The binder covered a patch of the hemocytin F5/8 type C domain from Bombyx mori where strands meet several loops, a surface that mixes aromatic side chains with serines and acidic residues. All structures and binding outcomes described here came from computation, and none was measured.

Target sequence: CTEPLGLIGELPLENIQVSSNSEEKDYLSINGNRGWKPLYNTPGWVMFDFTGPRNITGILTKGGNDGWVTSYKVLYTSDFETFNPVIDKDGKEKIFPANFDGIVSVTNEFHPPIRARYLKVLPQKWNKNIELRIEPIGC

The starting design was a helical minibinder of 93 residues: MSYFEKVKKKSEKVLKKYQKKAKEVRKEHKATSDPKEKERIRKRAEKYGKEVEKYRKKLEKAIKKQNPEERKVLAEYLKQLSEVEAFFFMGLK

Predicted starting complex, target first:
Amino acid sequence: CTEPLGLIGELPLENIQVSSNSEEKDYLSINGNRGWKPLYNTPGWVMFDFTGPRNITGILTKGGNDGWVTSYKVLYTSDFETFNPVIDKDGKEKIFPANFDGIVSVTNEFHPPIRARYLKVLPQKWNKNIELRIEPIGC
Amino acid sequence: MSYFEKVKKKSEKVLKKYQKKAKEVRKEHKATSDPKEKERIRKRAEKYGKEVEKYRKKLEKAIKKQNPEERKVLAEYLKQLSEVEAFFFMGLK
């Protein structure tokens, strides 16, 4: 259960929403040489609509030339009403360590996997600016 | 009235309008099991989403003209507008 679910997995661009700068959503692709940048770092988020429930096992991220995300949190939902945070072992909202530079990918796994239709990723900290390439992983 | 105050007032008005419309279409969508009615409501939501998107892009341009304090105020409207926009495009599918 490690298939690409985002742009590499051929999710249509209309199934992805971003907080701003939507004209550059295609830069979210892991295969590109730069990332998507929100107009301002606050707000910054990306949301994926997988059209039906998926088993989401992880997220792969990269940064870019003008910055990178160093941590993010994750919300998920199937009804677009109640957005559930991913929780750590202690029952607290999990903050995932992300990228250390603009080049090398970082993969975070969900244990247990999440089952949801929508996944929302919210950068919490970054170096220079938010610049993000991202691919959810699952089946 | 200053440019900032005009943008803020317009943003507040647009946000309130579309938050209300979002609640209405969600209620209507939940109230029916008829696939044709659900699709009609979804298409209306898509139209609202395009209207919000158009204004959000205008707000993005307007924010560039503001000092840092004014940008902070307008960024809150941008945040809420982008969330309403996402609901309209994908929340009723």
């Amino acid at each position: 259960c490690t298939e690409p679910l985002g742009l590499i997995g051929e999710l249509p661009l209309e199934n992805i929403q971003v907080s701003s700068n939507s004209e550059e959503k295609d830069y979210l692709s892991i295969n590109g040489n730069r990332g998507w940048k929100p107009l301002y770092n606050t707000p910054g988020w990306v949301m994926f609509d997988f059209t039906g429930p998926r088993n989401i096992t992880g997220i792969l991220t990269k940064g870019g030339n003008d910055g990178w995300v160093t941590s993010y949190k994750v919300l998920y939902t199937s009804d677009f009403e109640t957005f559930n945070p991913v929780i750590d072992k202690d029952g607290k909202e999990k903050i995932f360590p992300a990228n250390f530079d603009g080049i090398v990918s970082v993969t975070n796994e969900f244990h247990p996997p999440i089952r949801a239709r929508y996944l929302k990723v919210l950068p919490q900290k970054w170096n220079k600016n938010i610049e993000l390439r991202i691919e959810p992983i699952g089946c | 009235m200053s440019y900032f105050e005009k943008v803020k007032k317009k943003s507040e008005k647009v946000l309130k309008k579309y938050q209300k419309k979002a609640k209405e279409v969600r209620k209507e969508h939940k109230a029916t099991s008829d696939p044709k009615e659900k699709e009609r409501i979804r298409k209306r939501a898509e139209k609202y989403g395009k209207e919000v998107e158009k204004y959000r892009k205008k707000l993005e341009k307007a924010i560039k003209k503001q000092n840092p304090e004014e940008r902070k105020v307008l960024a809150e409207y941008l945040k809420q507008l982008s969330e309403v926009e996402a609901f309209f495009f994908m929340g009723l599918k």

## Trial 1: Glu60Val

Glu60Val, in helix 2, was expected to hurt badly. The glutamate had rested against target Ser20 and Leu39 and hydrogen-bonded to the backbone of Asn21. Valine, shorter and nonpolar, kept only Leu39, suggesting that this site needed reach and a polar tip. The starting design remained the best design so far.

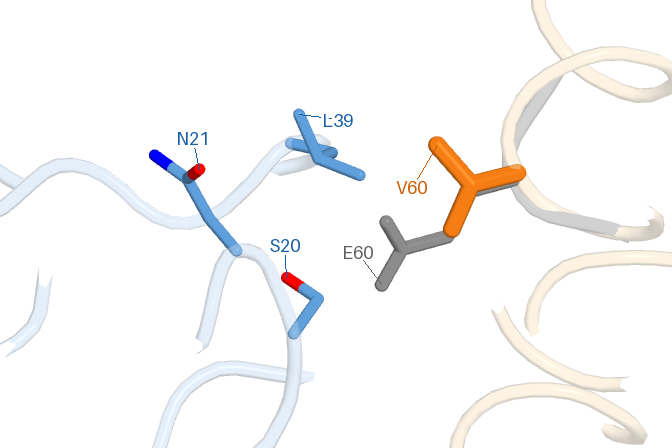
Glu60Val, with the old side chain in gray, the new one in orange, and target Ser20, Asn21 and Leu39 in blue. The close-ups each come from a single predicted structure, whose polar contacts are dashed; the text counts only contacts that most of the models share.

## Trial 2: Met90Asn

In helix 3, Met90Asn was expected to hurt and was dropped. Methionine had nestled among target Asn15, Gln17, Met47, Asp49, Phe80 and Tyr118. Asparagine formed new hydrogen bonds, including to target Gln17 and Asp49, but packed only against Asp49. Polar bonds apparently could not replace the lost hydrophobic contact.

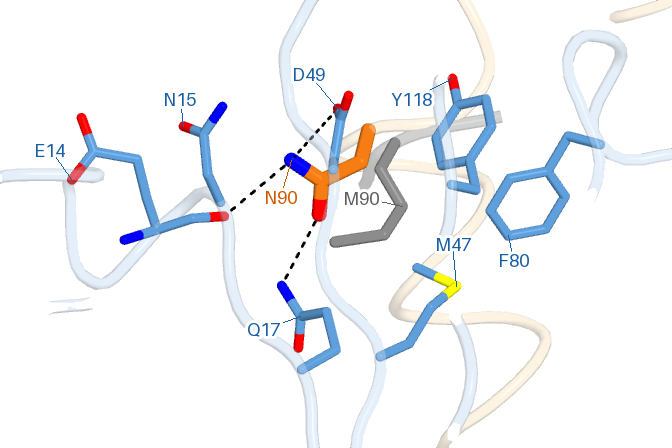
Met90Asn among target Gln17, Met47, Asp49, Phe80 and Tyr118.

## Trial 3: Lys93Gln

Lys93Gln, at the binder's C-terminus, was expected to help slightly. Lysine had only grazed target Asp49 and Arg117, whereas glutamine settled against Arg117. A neutral side chain may have sat more easily beside that positive charge. This variant became the best design so far.

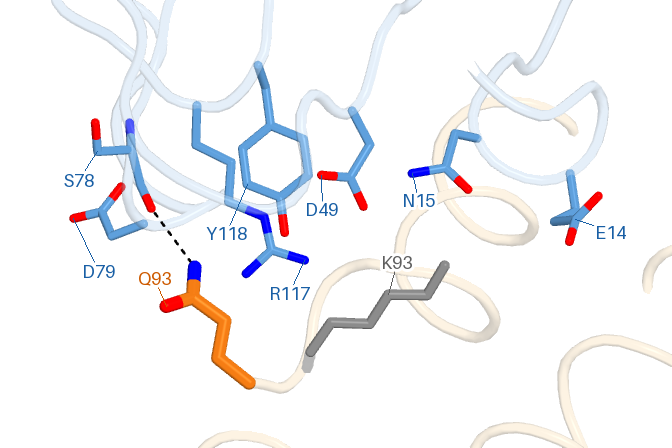
Lys93Gln near target Asp49, Arg117 and Tyr118.

## Trial 4: Glu85Lys, Gly91Ala, Gln93Lys

Together, Glu85Lys, Gly91Ala and Gln93Lys were expected to hurt. In helix 3, Glu85 had made no lasting target contact, and lysine merely brushed target Gln17 and Ser22. In the binder's tail, Ala91 leaned on target Phe80, which glycine had hardly reached, while Lys93 loosened the contact with target Arg117. The contacts singled out no cause, and none of the mutations was kept.

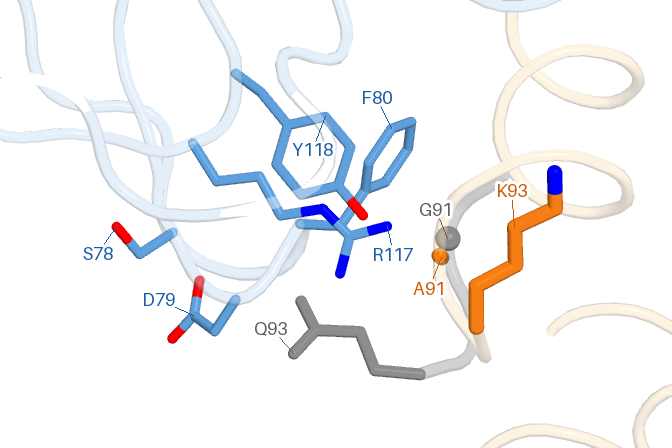
Gly91Ala and Gln93Lys beside target Phe80, Arg117 and Tyr118.

## Trial 5: Glu85Lys

On its own, Glu85Lys was expected to hurt, so it may account for the previous result. Unlike the glutamate, the lysine hydrogen-bonded to target Ser22, but binder Glu60 lost its bond to the backbone of target Asn21. The new contact may have disturbed the polar network around that loop. Glu85 stayed.

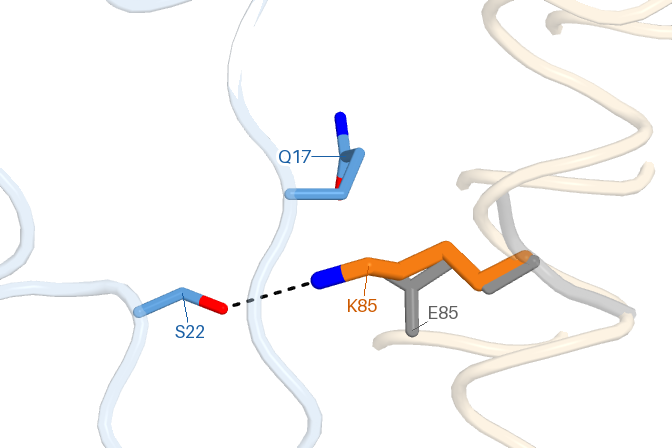
Glu85Lys with target Gln17 and Ser22.

## Trial 6: Arg26Phe

The helix 1 mutation Arg26Phe was expected to hurt. Arginine had formed a salt bridge with target Glu81 and hydrogen bonds to the backbone of Asp79 and Phe80. Phenylalanine still lay against Glu81 but could offer neither interaction, and binder Met90 also lost some packing. This acidic loop seemed to prefer a positive hydrogen-bond donor, and Arg26 was retained.

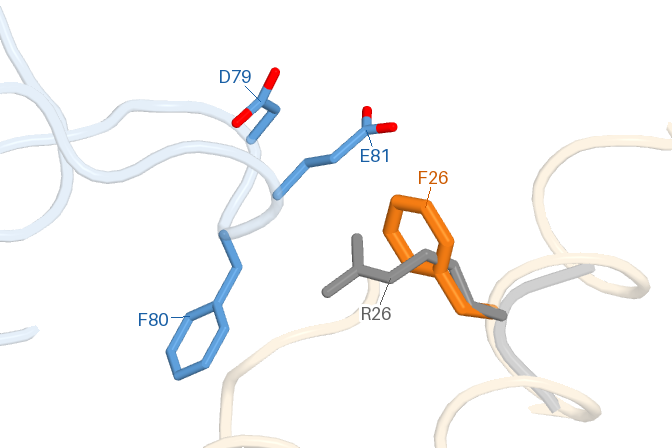
Arg26Phe beside target Asp79, Phe80 and Glu81.

## Trial 7: Ser82Val, Glu83Phe, Gln93Trp

Combining Ser82Val, Glu83Phe and Gln93Trp was expected to hurt severely. In helix 3, Val82 preserved serine's packing against target Ser19 and Trp45 but lost its hydrogen bond to the Ser19 backbone. Binder Phe83 stayed against target Trp45 and exchanged a salt bridge with Lys120 for contact with target Phe80 and Phe83. Trp93 met target Arg117 through a backbone hydrogen bond instead of packing. The lost polar interactions may have mattered, although no mutation was isolated. The set was discarded.

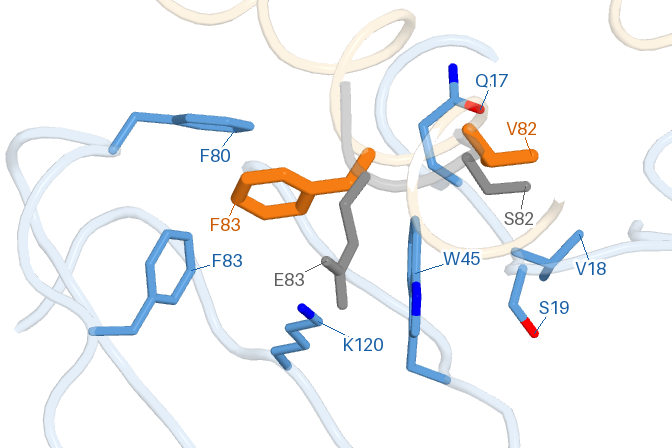
Glu83Phe and Ser82Val with target Ser19, Trp45, Phe80, Phe83 and Lys120.

## Trial 8: Tyr3Glu, Leu78Asp, Gly91Ala, Gln93Lys

Tyr3Glu, Leu78Asp, Gly91Ala and Gln93Lys were jointly expected to make little difference. Binder position 3, in helix 1, had no stable target contact either way. In helix 3, Leu78 had touched target Ser20, while aspartate turned to Tyr40 and hydrogen-bonded to it. Ala91 reached target Phe80, and Lys93 made a backbone hydrogen bond with target Arg117. Binder Glu60 and Ser82 lost their bonds to the target backbone as other bonds formed, so gains may have offset losses. The best design so far was unchanged.

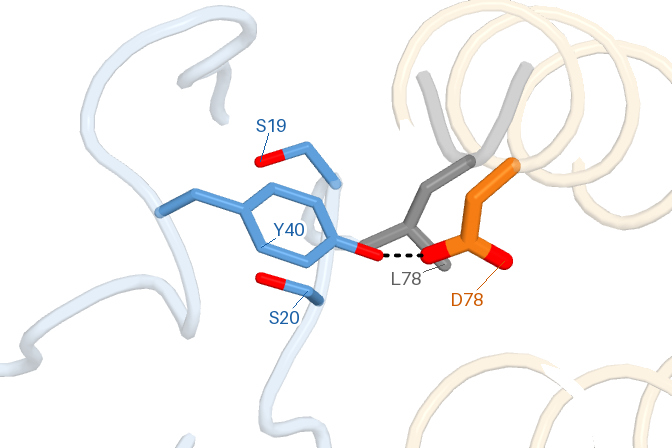
Leu78Asp near target Ser19, Ser20 and Tyr40.

## Trial 9: Glu60Leu, Ile63Tyr, Lys64Leu, Lys79Trp

The set Glu60Leu, Ile63Tyr, Lys64Leu and Lys79Trp was expected to hurt greatly and was not kept. In helix 2, Leu60 lay against target Leu39 and Tyr40 but gave up Ser20 and the Asn21 hydrogen bond. Tyr63 preserved isoleucine's contact with target Tyr40, while Leu64 lost lysine's. In helix 3, Trp79 extended the packing from target Trp45 to Pro43 and Leu122. The result echoed Glu60Val, making the missing glutamate a plausible contributor.

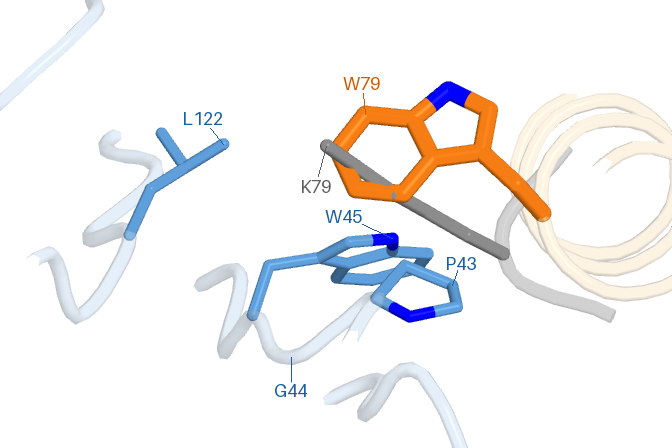
Lys79Trp with target Pro43, Trp45 and Leu122.

## Trial 10: Leu78Ser, Ser82Glu, Met90Leu

Leu78Ser, Ser82Glu and Met90Leu, all in helix 3, were expected to hurt badly as a group. The original residues had engaged target Ser20, Ser19 and Trp45, and the patch around Tyr118. The variant could not be placed reliably on the target, so no new contacts could explain the result. It was set aside.

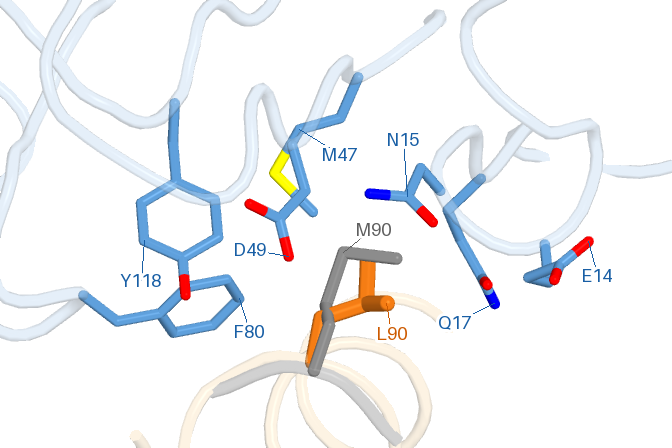
Met90Leu with target Gln17, Met47, Phe80 and Tyr118.

## Trial 11: Ala75Leu, Glu83Phe, Gly91Ala, Gln93Lys

Together, Ala75Leu, Glu83Phe, Gly91Ala and Gln93Lys were expected to help, and all entered the best design so far. In helix 3, Leu75 added target Leu39 to alanine's contact with Thr42. Binder Phe83 left target Trp45 and Lys120 for a hydrophobic cluster of target Met47, Phe80 and Phe83. Ala91 and Lys93 behaved as in trial 8.

Because that tail pair had appeared before without an overall gain, the larger nonpolar side chains at 75 and 83 were the likelier contributors, though neither was tested alone. Glu83Phe had also been in trial 7, so its partners there may have caused that loss.

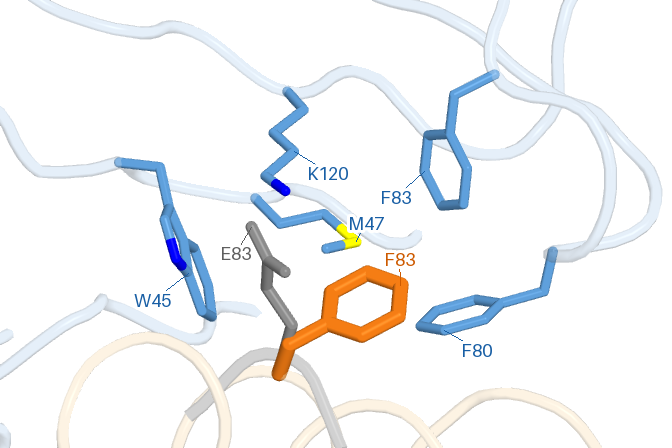
Glu83Phe among target Trp45, Met47, Phe80, Phe83 and Lys120.

## Trial 12: Met1Ser, Lys27Glu, Lys79Asp

Introducing Met1Ser, Lys27Glu and Lys79Asp was expected to help. Binder positions 1, at the N-terminus, and 27, in helix 1, had no persistent target contact before or after. Lys79 had rested on target Trp45, whereas aspartate hydrogen-bonded to it and packed against Pro43. Binder Arg71 also gained a hydrogen bond to target Tyr40. A carboxylate suits the NH of a tryptophan ring, which suggested a role for Asp79 without isolating it. All three mutations were carried forward.

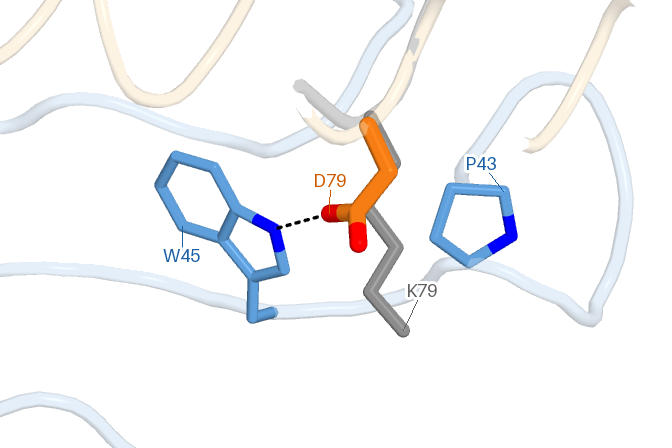
Lys79Asp beside target Pro43 and Trp45.

## Trial 13: Glu60Tyr, Ser82Met, Met90Tyr

Glu60Tyr, Ser82Met and Met90Tyr in combination were expected to hurt severely and were rejected. They replaced the side chains that bonded to the backbone of target Asn21 and Ser19, along with the methionine lying against Met47 and Tyr118. Added bulk may have crowded the interface, but no dependable bound arrangement emerged to show it.

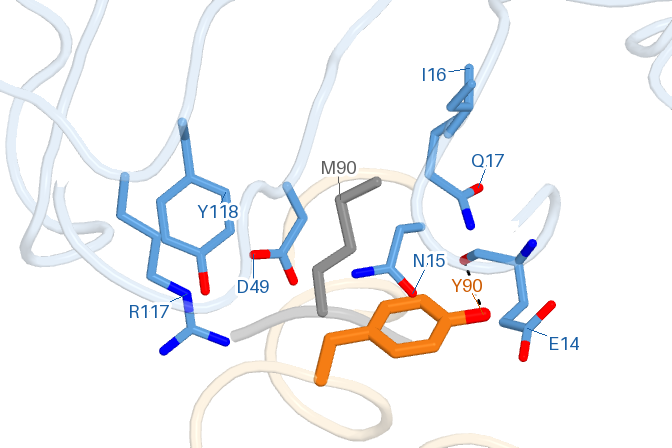
Met90Tyr near target Ile16, Gln17, Asp49 and Tyr118.

## Trial 14: Lys50Glu, Phe83Glu, Met90Trp

The combination of Lys50Glu, Phe83Glu and Met90Trp was expected neither to help nor to hurt appreciably. Binder position 50, in helix 2, had no lasting target contact in either form. Glu83 regained target Trp45 and the Lys120 salt bridge but lost target Met47 and Phe83. Trp90 kept methionine's contacts and added target Glu14, Asn15 and Phe48. The mutations may have cancelled out, or each may have mattered little. None was adopted.

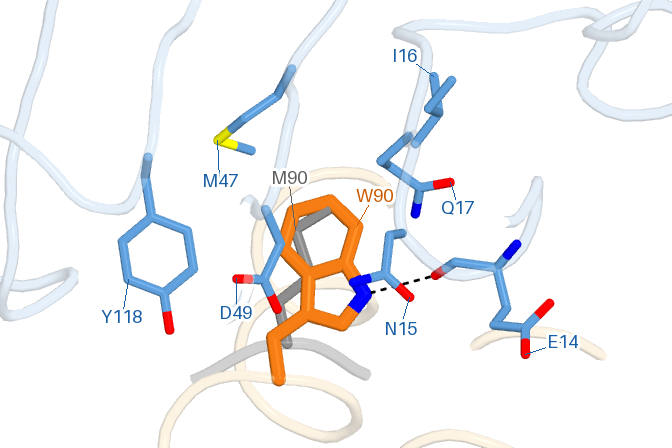
Met90Trp among target Glu14, Asn15, Met47 and Tyr118.

## The best design and what the target wants

The best design overall came from trial 12 and was predicted to bind far better than the start. It carried Met1Ser, Lys27Glu, Ala75Leu, Lys79Asp, Glu83Phe and Gly91Ala, with position 93 back at lysine.

Final sequence: SSYFEKVKKKSEKVLKKYQKKAKEVREEHKATSDPKEKERIRKRAEKYGKEVEKYRKKLEKAIKKQNPEERKVLLEYLDQLSFVEAFFFMALK

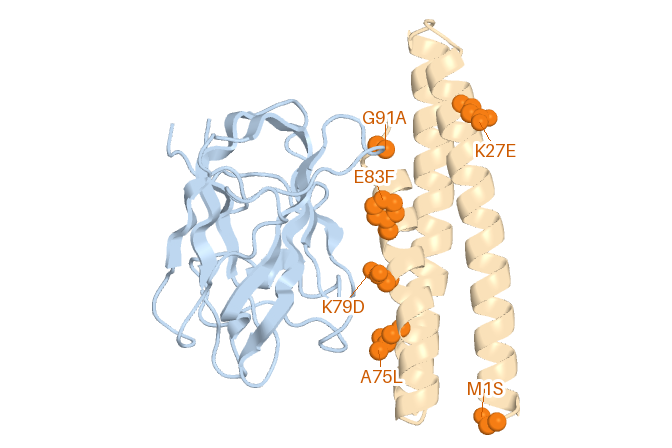
The final complex, with the target in pale blue, the binder in pale orange and side chains that differ from the start as orange spheres.

The predictions favored specific polar partners for the target's loops. Single mutations supported binder Arg26 against the acidic loop around target Glu81, and binder Glu60 beside target Ser20 and Asn21. Grouped mutations pointed less firmly to a small hydrogen-bonding serine at binder position 82, next to target Ser19, and an aspartate at 79, next to target Trp45.

They also favored a large, mostly nonpolar side chain at binder position 90, over target Met47, Phe80 and Tyr118. Methionine served, and tryptophan was tolerated in one combination. Binder Leu75, Phe83 and Ala91 extended the nonpolar contact, although their separate contributions remained unknown.

The predictions disfavored lysine at binder position 85, asparagine at 90, and hydrophobic replacements for Arg26 or Glu60. Every variant that replaced Ser82 also fared far worse, though always alongside other mutations. Overall, they favored adding nonpolar contact where the target was already nonpolar while preserving the polar interactions around it.